The target is a phage protein from Eubacteriales: MKYNKSEIMKSAWEMVRKIKCSMSRALKEAWAEAKIKAMKSIKFVDGMEITSPNGFTRILNRWTKYDRDRVYINGGSRKGDGYVELNTGRAHLNGTLVYQEQIAEMILNMDFGA

The starting binder is a nanobody, numbered sequentially along its chain: QVQLVETGGGLVQPGGSLRLSCTASGFTVEFYTMTWYRQAPGKQRELVAVIIGINGRTNYTDSVRGRFTISRDNTKNMVYLQMNSLKPEDTAVYYCNVKFPNSWGQGTQVTVSS

Modelled complex:
């Protein structure tokens, strides 16, 4: 996956100018947004692997029944990391670790098709 | 610093309409799941409407489906809740929420009364 560093830097400077945040914070947010934007075109496939920005790889499994449409985050511990409910955009995580929240946000920005 | 500011609440007669606005700063609304919640006196805060991730999928609680519409204006960094055919049961404080970081506005009062 290739990122446009020039556009990321431009976005960061616009944040500094518009919302008066530090350049360091603006860069962190601009990179996070670029990674989320890259997820927009990634079509979800049941059983696919995902890797968090800080290097944790997990397996995603989708389960749909009745009014629930969930993506479970598996492949780490026996208990798993939890799931994302696609109908509400809420994560139900078995912890508060940074990679768990990052993976949940990446899932919510994938293409799940029609 | 992430901030959410709700506006547009007020007093309206049954059958009327209001448009709530949520102005976001410190992050770009396009990339994140944005949710409207409401809380009536003595009741638990409940999900009303959600717009999920960069792909903008929407969902609603059953009691407002067909009457309320969530939308966003990414150029203004705002999220809206168009509320039509208002009922006394819609009387509540309405809150805008973003999950990451988990942040809430101060709320805006909607009162539907004859």
């Amino acid at each position: 996956m290739k990122y446009n560093k020039s556009e990321i830097m431009k976005s960061a400077w616009e944040m500094v100018r518009k919302i008066k945040c530090s350049m360091s914070r603006a860069l962190k947010e601009a990179w996070a947004e670029a990674k989320i934007k890259a997820m927009k075109s990634i079509k979800f496939v049941d059983g696919m692997e995902i890797t968090s920005p800080n290097g944790f790889t997990r397996i995603l499994n989708r389960w749909t029944k009745y009014d629930r449409d969930r993506v479970y985050i598996n492949g780490g511990s026996r208990k798993g990391d939890g799931y994302v409910e696609l109908n509400t955009g809420r994560a139900h995580l078995n912890g508060t670790l940074v990679y768990q929240e990052q993976i949940a946000e990446m899932i919510l920005n994938m293409d799940f098709g029609a | 610093q992430v901030q959410l500011v709700e506006t547009g609440g007020g007093l309206v007669q049954p059958g009327g309409s209001l448009r709530l606005s949520c102005t976001a700063s410190g992050f770009t609304v396009e990339f994140y799941t944005m949710t409207w919640y409401r809380q009536a006196p003595g009741k638990q805060r409940e999900l009303v409407a959600v717009i999920i991730g960069i792909n903008g999928r929407t969902n609603y609680t059953d009691s407002v489906r067909g009457r309320f519409t969530i939308s966003r204006d990414n150029t203004k960094n705002m999220v809206y809740l168009q509320m039509n055919s208002l009922k006394p049961e819609d009387t509540a404080v309405y809150y805008c929420n973003v999950k990451f970081p988990n942040s809430w506005g101060q709320g805006t009062q909607v009162t539907v009364s004859s």

Every structure here, and every gain, loss or tie, is a computational estimate rather than a measurement.

We begin in the binder's CDR2 with I52M. The isoleucine rests against the target's T88, G89 and L108. The binder bearing I52M is predicted to underperform its parent, the starting design, by a wide margin. No reliable bound structure emerges. Methionine is also hydrophobic, so the site probably depends on isoleucine's compact, branched shape. We keep I52.

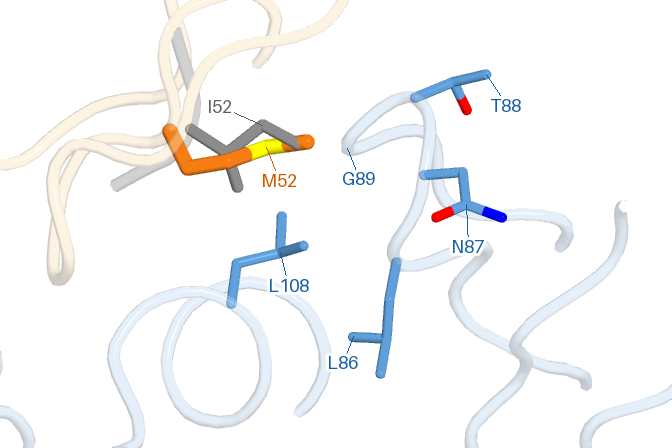
I52M overlaid on the parent's pose near target T88, G89 and L108, with the old side chain gray, the new one orange and target residues blue. These views use one predicted model apiece and draw its polar contacts as dashes; the text counts only contacts that most of the models share.

Next come N55H and P101G. In CDR2, N55 hydrogen-bonds to the target's backbone at N109 and M110, while P101 in CDR3 has no lasting contact. Predicted affinity improves, and this design becomes the parent. H55 keeps both bonds, adds one to the backbone of target K40, and leans against that residue. Elsewhere, the binder's F31 gains a backbone bond to target N109, and its Y37 loses a bond to target R90. G101 makes no steady contact either. The histidine's added reach may explain the gain, but we cannot separate the two changes.

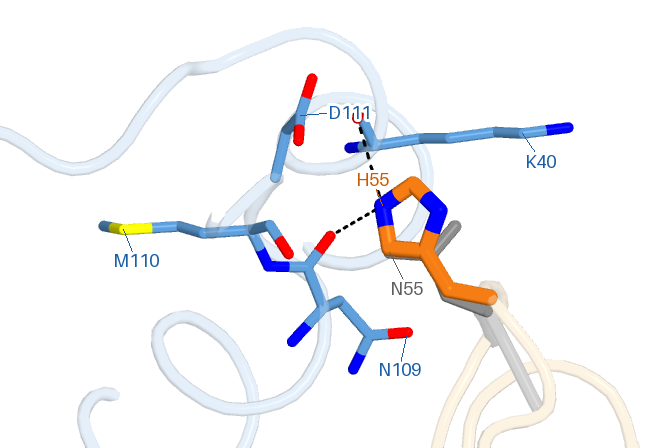
N55H with target K40, N109 and M110.

Now consider Y32H in CDR1, where the tyrosine hydrogen-bonds to target E29 and lies against E33, I36 and E105. Predicted binding is essentially unaffected, and the parent stays. Yet H32 only grazes E105. The binder's F31 picks up contact with target I36, which might compensate, though the contacts do not really explain the tie.

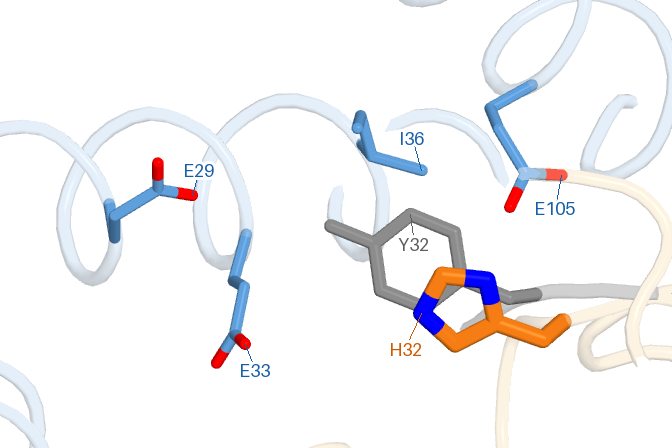
Y32H with target E29, E33, I36 and E105.

We alter the binder with Y32W and G53D, replacing that same tyrosine and a CDR2 glycine that brushes target L108 and N109. The predicted grip loosens sharply, with no dependable docking. Both changes add bulk, and aspartate also adds charge near a leucine, so either could be responsible. Neither is kept.

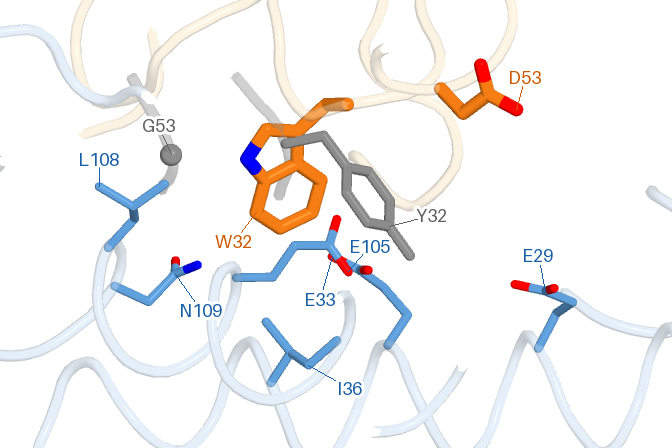
Y32W and G53D with target E29, E33, I36, E105, L108 and N109.

The following step pairs I52N with F100Y. I52 sits against target T88, G89 and L108, and F100 in CDR3 just reaches target E105. This binder is predicted to fall far below the parent, and it cannot be placed with confidence. A polar asparagine plausibly suits the leucine poorly, although F100Y may contribute.

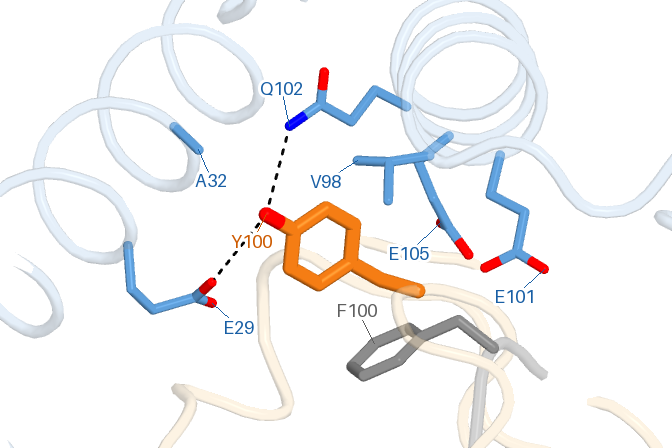
F100Y with target E101, Q102 and E105.

I52W puts a large aromatic ring in place of the isoleucine at the same three target residues. Computed affinity is severely compromised, and no trustworthy complex forms. With both methionine and tryptophan faring badly as single changes, hydrophobicity alone seems insufficient here.

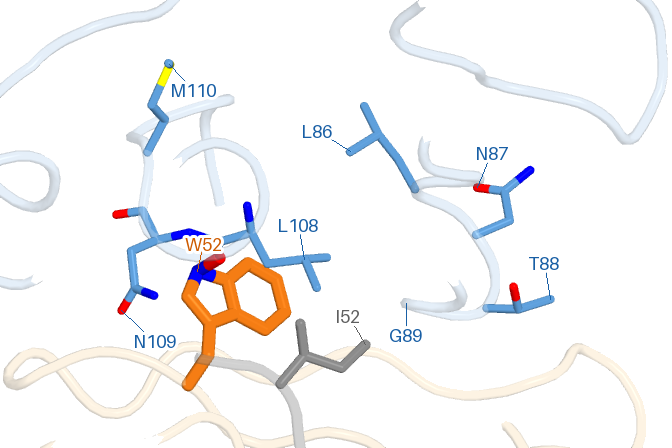
I52W with target T88, G89 and L108.

Here we examine F31Y in CDR1. The phenylalanine lies against target E33 and K37, and its backbone bonds to N109. Predicted binding is greatly enhanced, so this is our new parent. Y31 keeps those same contacts, while its neighbors shift. The binder's T33 now bonds to target E105 through both backbone and side chain, and its framework L47 meets target R90. Some contacts with the target's T88 and G89 fall away. A hydroxyl may suit these charged surroundings, but it shows no bond of its own, so the benefit could come from a subtle reseating.

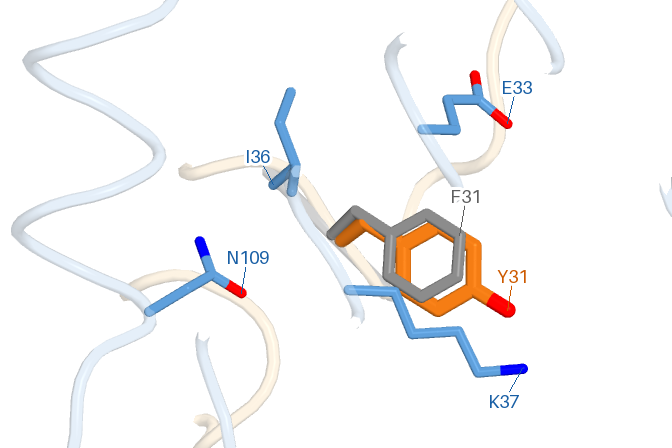
F31Y with target E33, K37 and N109.

From there, we alter the binder with Y31W and N59K. Y31 has the contacts just described, and N59 in CDR2 bonds to the backbone of target N87 and touches T88. The modelled grip is much looser, and we discard both. W31 preserves the tyrosine's contacts, whereas K59 merely rests against N87. The lost hydrogen bond is a possible cause, though this step does not isolate it.

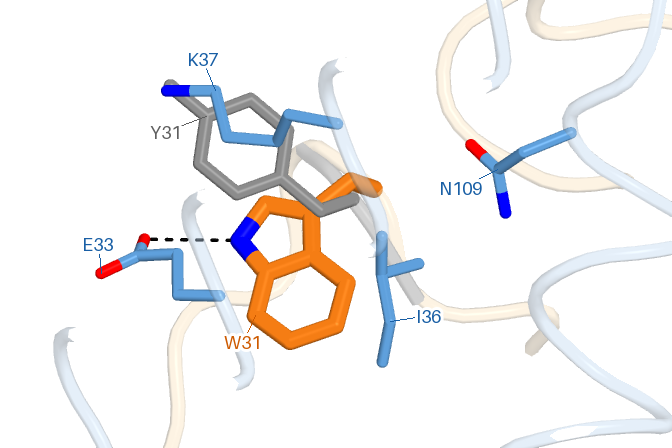
Y31W with target E33, K37 and N109.

Take G26K together with I54L. G26 in CDR1 skims target M15, I19 and E29. I54 in CDR2 nestles against target K40 and N109, with a backbone bond to the latter. The binder bearing both is expected to trail the parent badly, and its position on the target becomes uncertain. Lysine may crowd the space beside the glycine, or leucine's different branching may fit poorly.

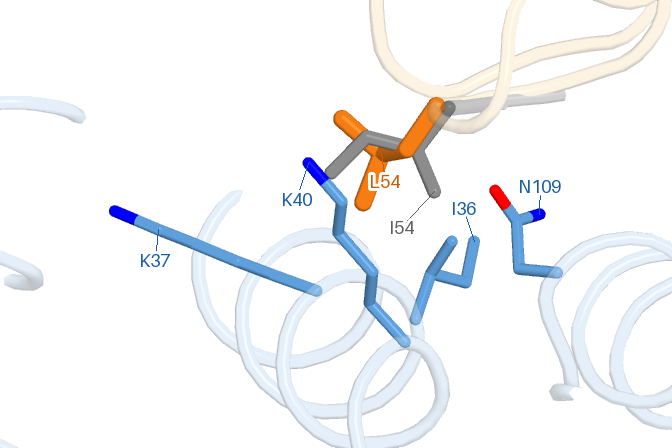
I54L with target I36, K37, K40 and N109.

I54N replaces that isoleucine again, this time alongside K99L, at a CDR3 lysine in faint contact with target E29 and E101. Predicted affinity drops steeply, without a credible bound arrangement. The pair removes both a hydrophobic contact and a positive charge near two glutamates, and either loss might matter.

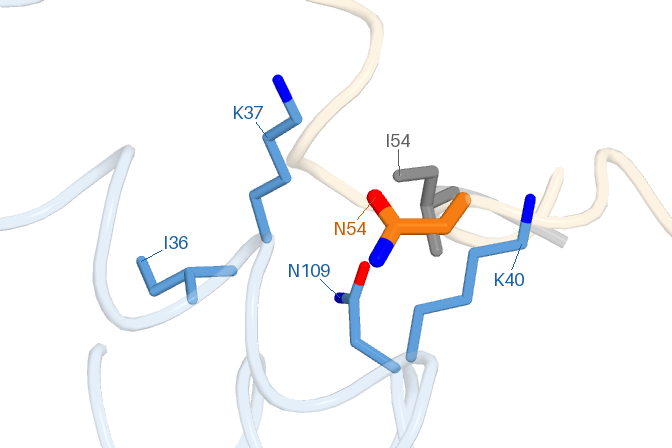
I54N overlaid on the parent's pose near target K37, K40 and N109.

Now we look at the neighbors I54T and H55R. Both original residues lie against target K40 and N109, and H55 bonds to the backbone of N109 and M110. Computed binding is greatly diminished, and no convincing complex appears. Arginine could be repelled by K40, while threonine offers less hydrophobic surface. The parent stands.

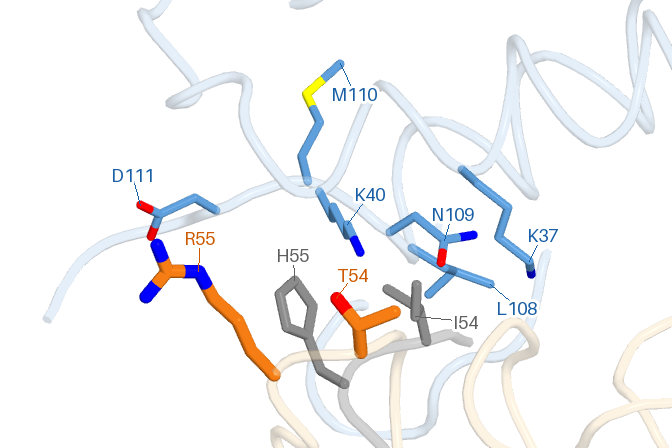
I54T and H55R with target K40, N109 and M110.

We alter the binder with G26P alone, at the glycine that skims target M15, I19 and E29. Its predicted hold weakens greatly. P26 does settle against I19, but the binder's L47 loses target R90 and its N102 loses close contact with target E101. Proline restricts the backbone, so it may reshape CDR1 at a cost to distant contacts.

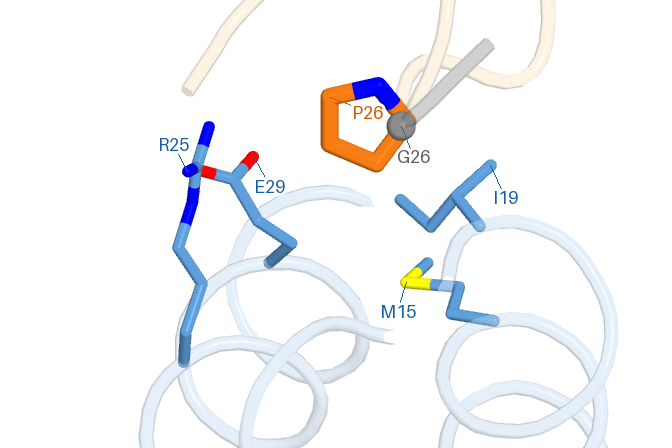
G26P with target M15, I19 and E29.

Next, H55N is combined with K99R. H55 engages target K40, N109 and M110, and K99 lies at the edge of target E29 and E101. This binder is predicted to perform far below the parent and has no reliable docked position. The starting design docked with N55, which casts some suspicion on the bulkier arginine, but the background has changed since then.

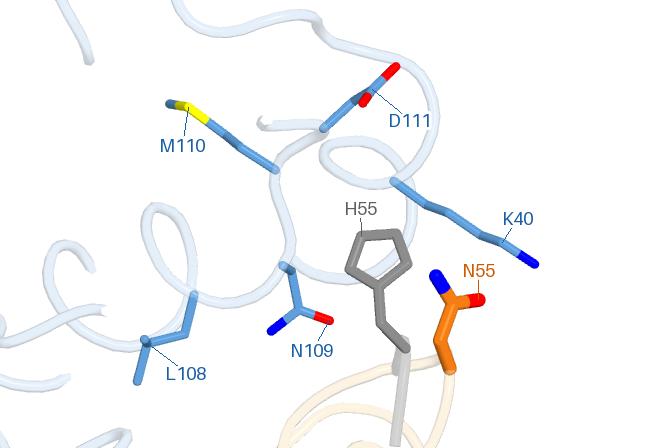
H55N overlaid on the parent's pose near target K40, N109 and M110.

I52T and I54P replace both CDR2 isoleucines, the first now against target G89 and L108, the second against K40 and N109. Expected affinity is heavily compromised, and the binding geometry is unresolved. Threonine gives up hydrophobic surface, and proline lacks a backbone NH and constrains the loop. Either could unseat CDR2.

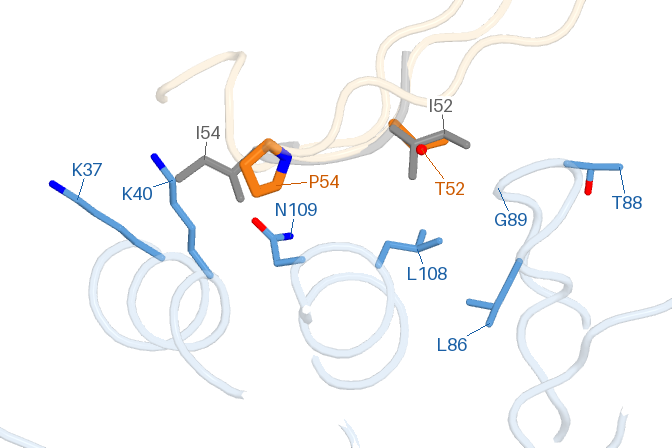
I52T and I54P with target G89, L108, K40 and N109.

Here we examine Y31W by itself, replacing the tyrosine that lies against target E33 and K37. Predicted binding is diminished, so Y31 stays. W31 actually makes more contacts, bonding to E33 and reaching I36 and E105. However, the binder's T28 loses its bonds to target E33, and its Y32 loses the bond to target E29. The larger ring probably displaces its neighbors. The loss is milder than when N59K came along, suggesting that the lysine carried its own cost.

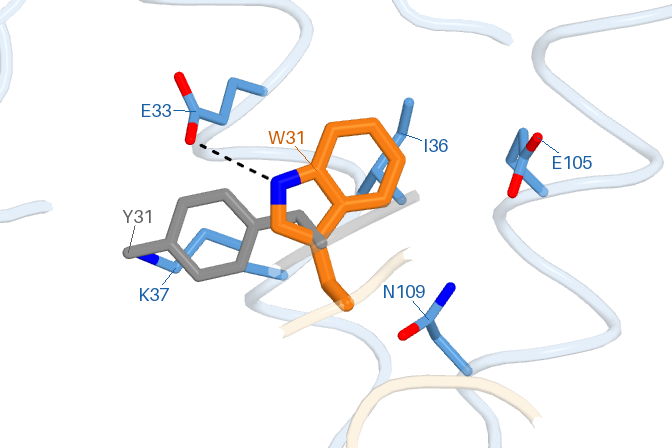
Y31W with target E33, I36, K37 and E105.

We alter the binder with Y31F and I54T. Y31 lies against target E33 and K37, I54 against target K40 and N109, and both bond to N109 through their backbones. The predicted grip loosens, and neither change is kept. F31 lacks that backbone bond. T54 retains its own and adds a side-chain bond, but no longer sits snugly against N109. Undoing the favorable F31Y could be enough to explain the decline, so threonine's effect remains unclear.

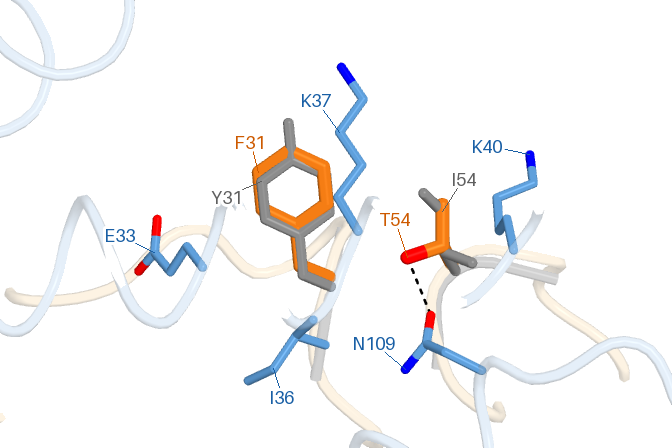
Y31F and I54T with target E33, K37, K40 and N109.

Consider R57Y with N102R. R57 in CDR2 bonds to the backbone of target L86, and N102 in CDR3 touches and bonds to target E101. The binder bearing them is predicted to underperform the parent severely, with no well-defined complex. An arginine near glutamate looks attractive, but it may be too long, or tyrosine may fail to replace the bond to L86.

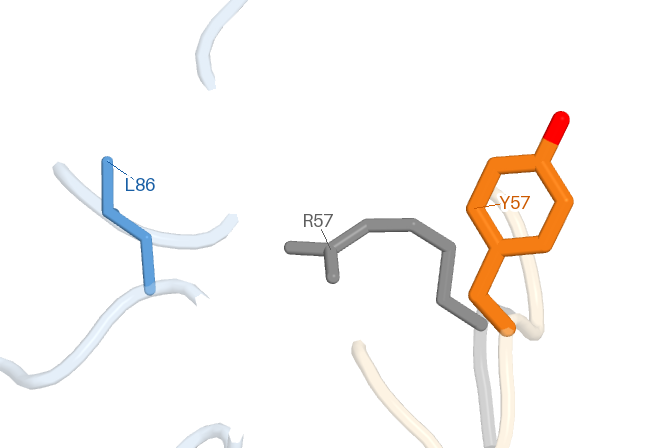
R57Y overlaid on the parent's pose near target L86.

Y32N and I52R replace the tyrosine bonded to target E29 and the isoleucine against target G89 and L108. Computed affinity falls a long way, and the binder finds no dependable seat. Since position 32 tolerated histidine, the long, charged arginine is the likelier cause, though asparagine is untested alone.

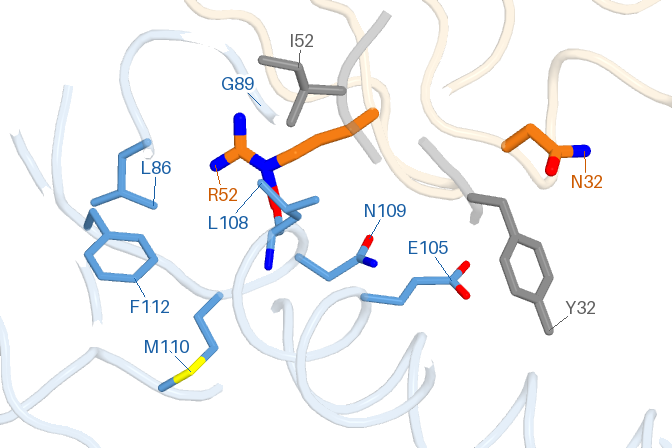
Y32N and I52R with target E105, G89 and L108.

Now we examine F27H and T28D in CDR1. F27 only brushes target E29 and E33, while T28 bonds to E33 through backbone and side chain. Predicted binding is sharply diminished. H27 remains peripheral, and D28 keeps the backbone bond but trades the side-chain bond for a negative charge beside E33. The binder's Y32 also loses its bond to target E29, although its K99 gains a salt bridge there. Repulsion is a plausible cause, but F27H may share responsibility.

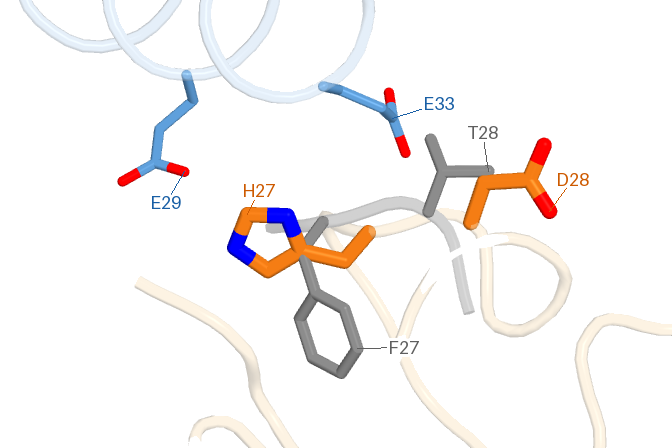
F27H and T28D with target E29 and E33.

The best design overall carries F31Y, N55H and P101G, and is predicted to bind far better than the start, with a confidently modelled interface: QVQLVETGGGLVQPGGSLRLSCTASGFTVEYYTMTWYRQAPGKQRELVAVIIGIHGRTNYTDSVRGRFTISRDNTKNMVYLQMNSLKPEDTAVYYCNVKFGNSWGQGTQVTVSS

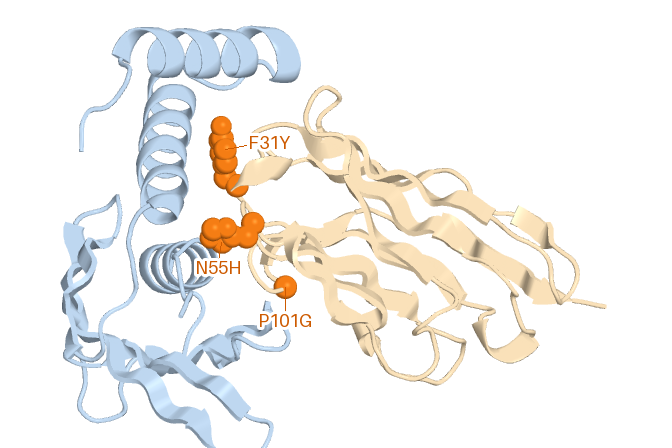
The final complex, with the target pale blue, the binder pale orange and side chains that differ from the start as orange spheres.

So what does this target want from a binder? Along its helix from E29 to K37, the predictions favor tyrosine at binder position 31, over both phenylalanine and tryptophan. Beside it, the uncharged hydroxyls of T28, Y32 and T33 bond to target E33, E29 and E105 respectively, although position 32 also tolerates histidine.

In CDR2, the predictions favor compact, branched, hydrophobic isoleucine at position 52, against target G89 and L108. The best design also keeps I54 against target K40 and N109, and uses the hydrogen-bonding side chains of H55, R57 and N59 to reach the target's backbone. In CDR3, aromatic F100 lies against the target helix from E101 to L108, and polar N102 bonds to E101. Support for these other residues is less direct, because they were only changed in pairs.

The predictions argue against longer or bulkier residues at 52, tryptophan at 31, proline at 26 and, more tentatively, a negative charge at 28 or lysine at 59. They favor side chains that fit while preserving their neighbors' hydrogen bonds, even over ones that touch more of the target.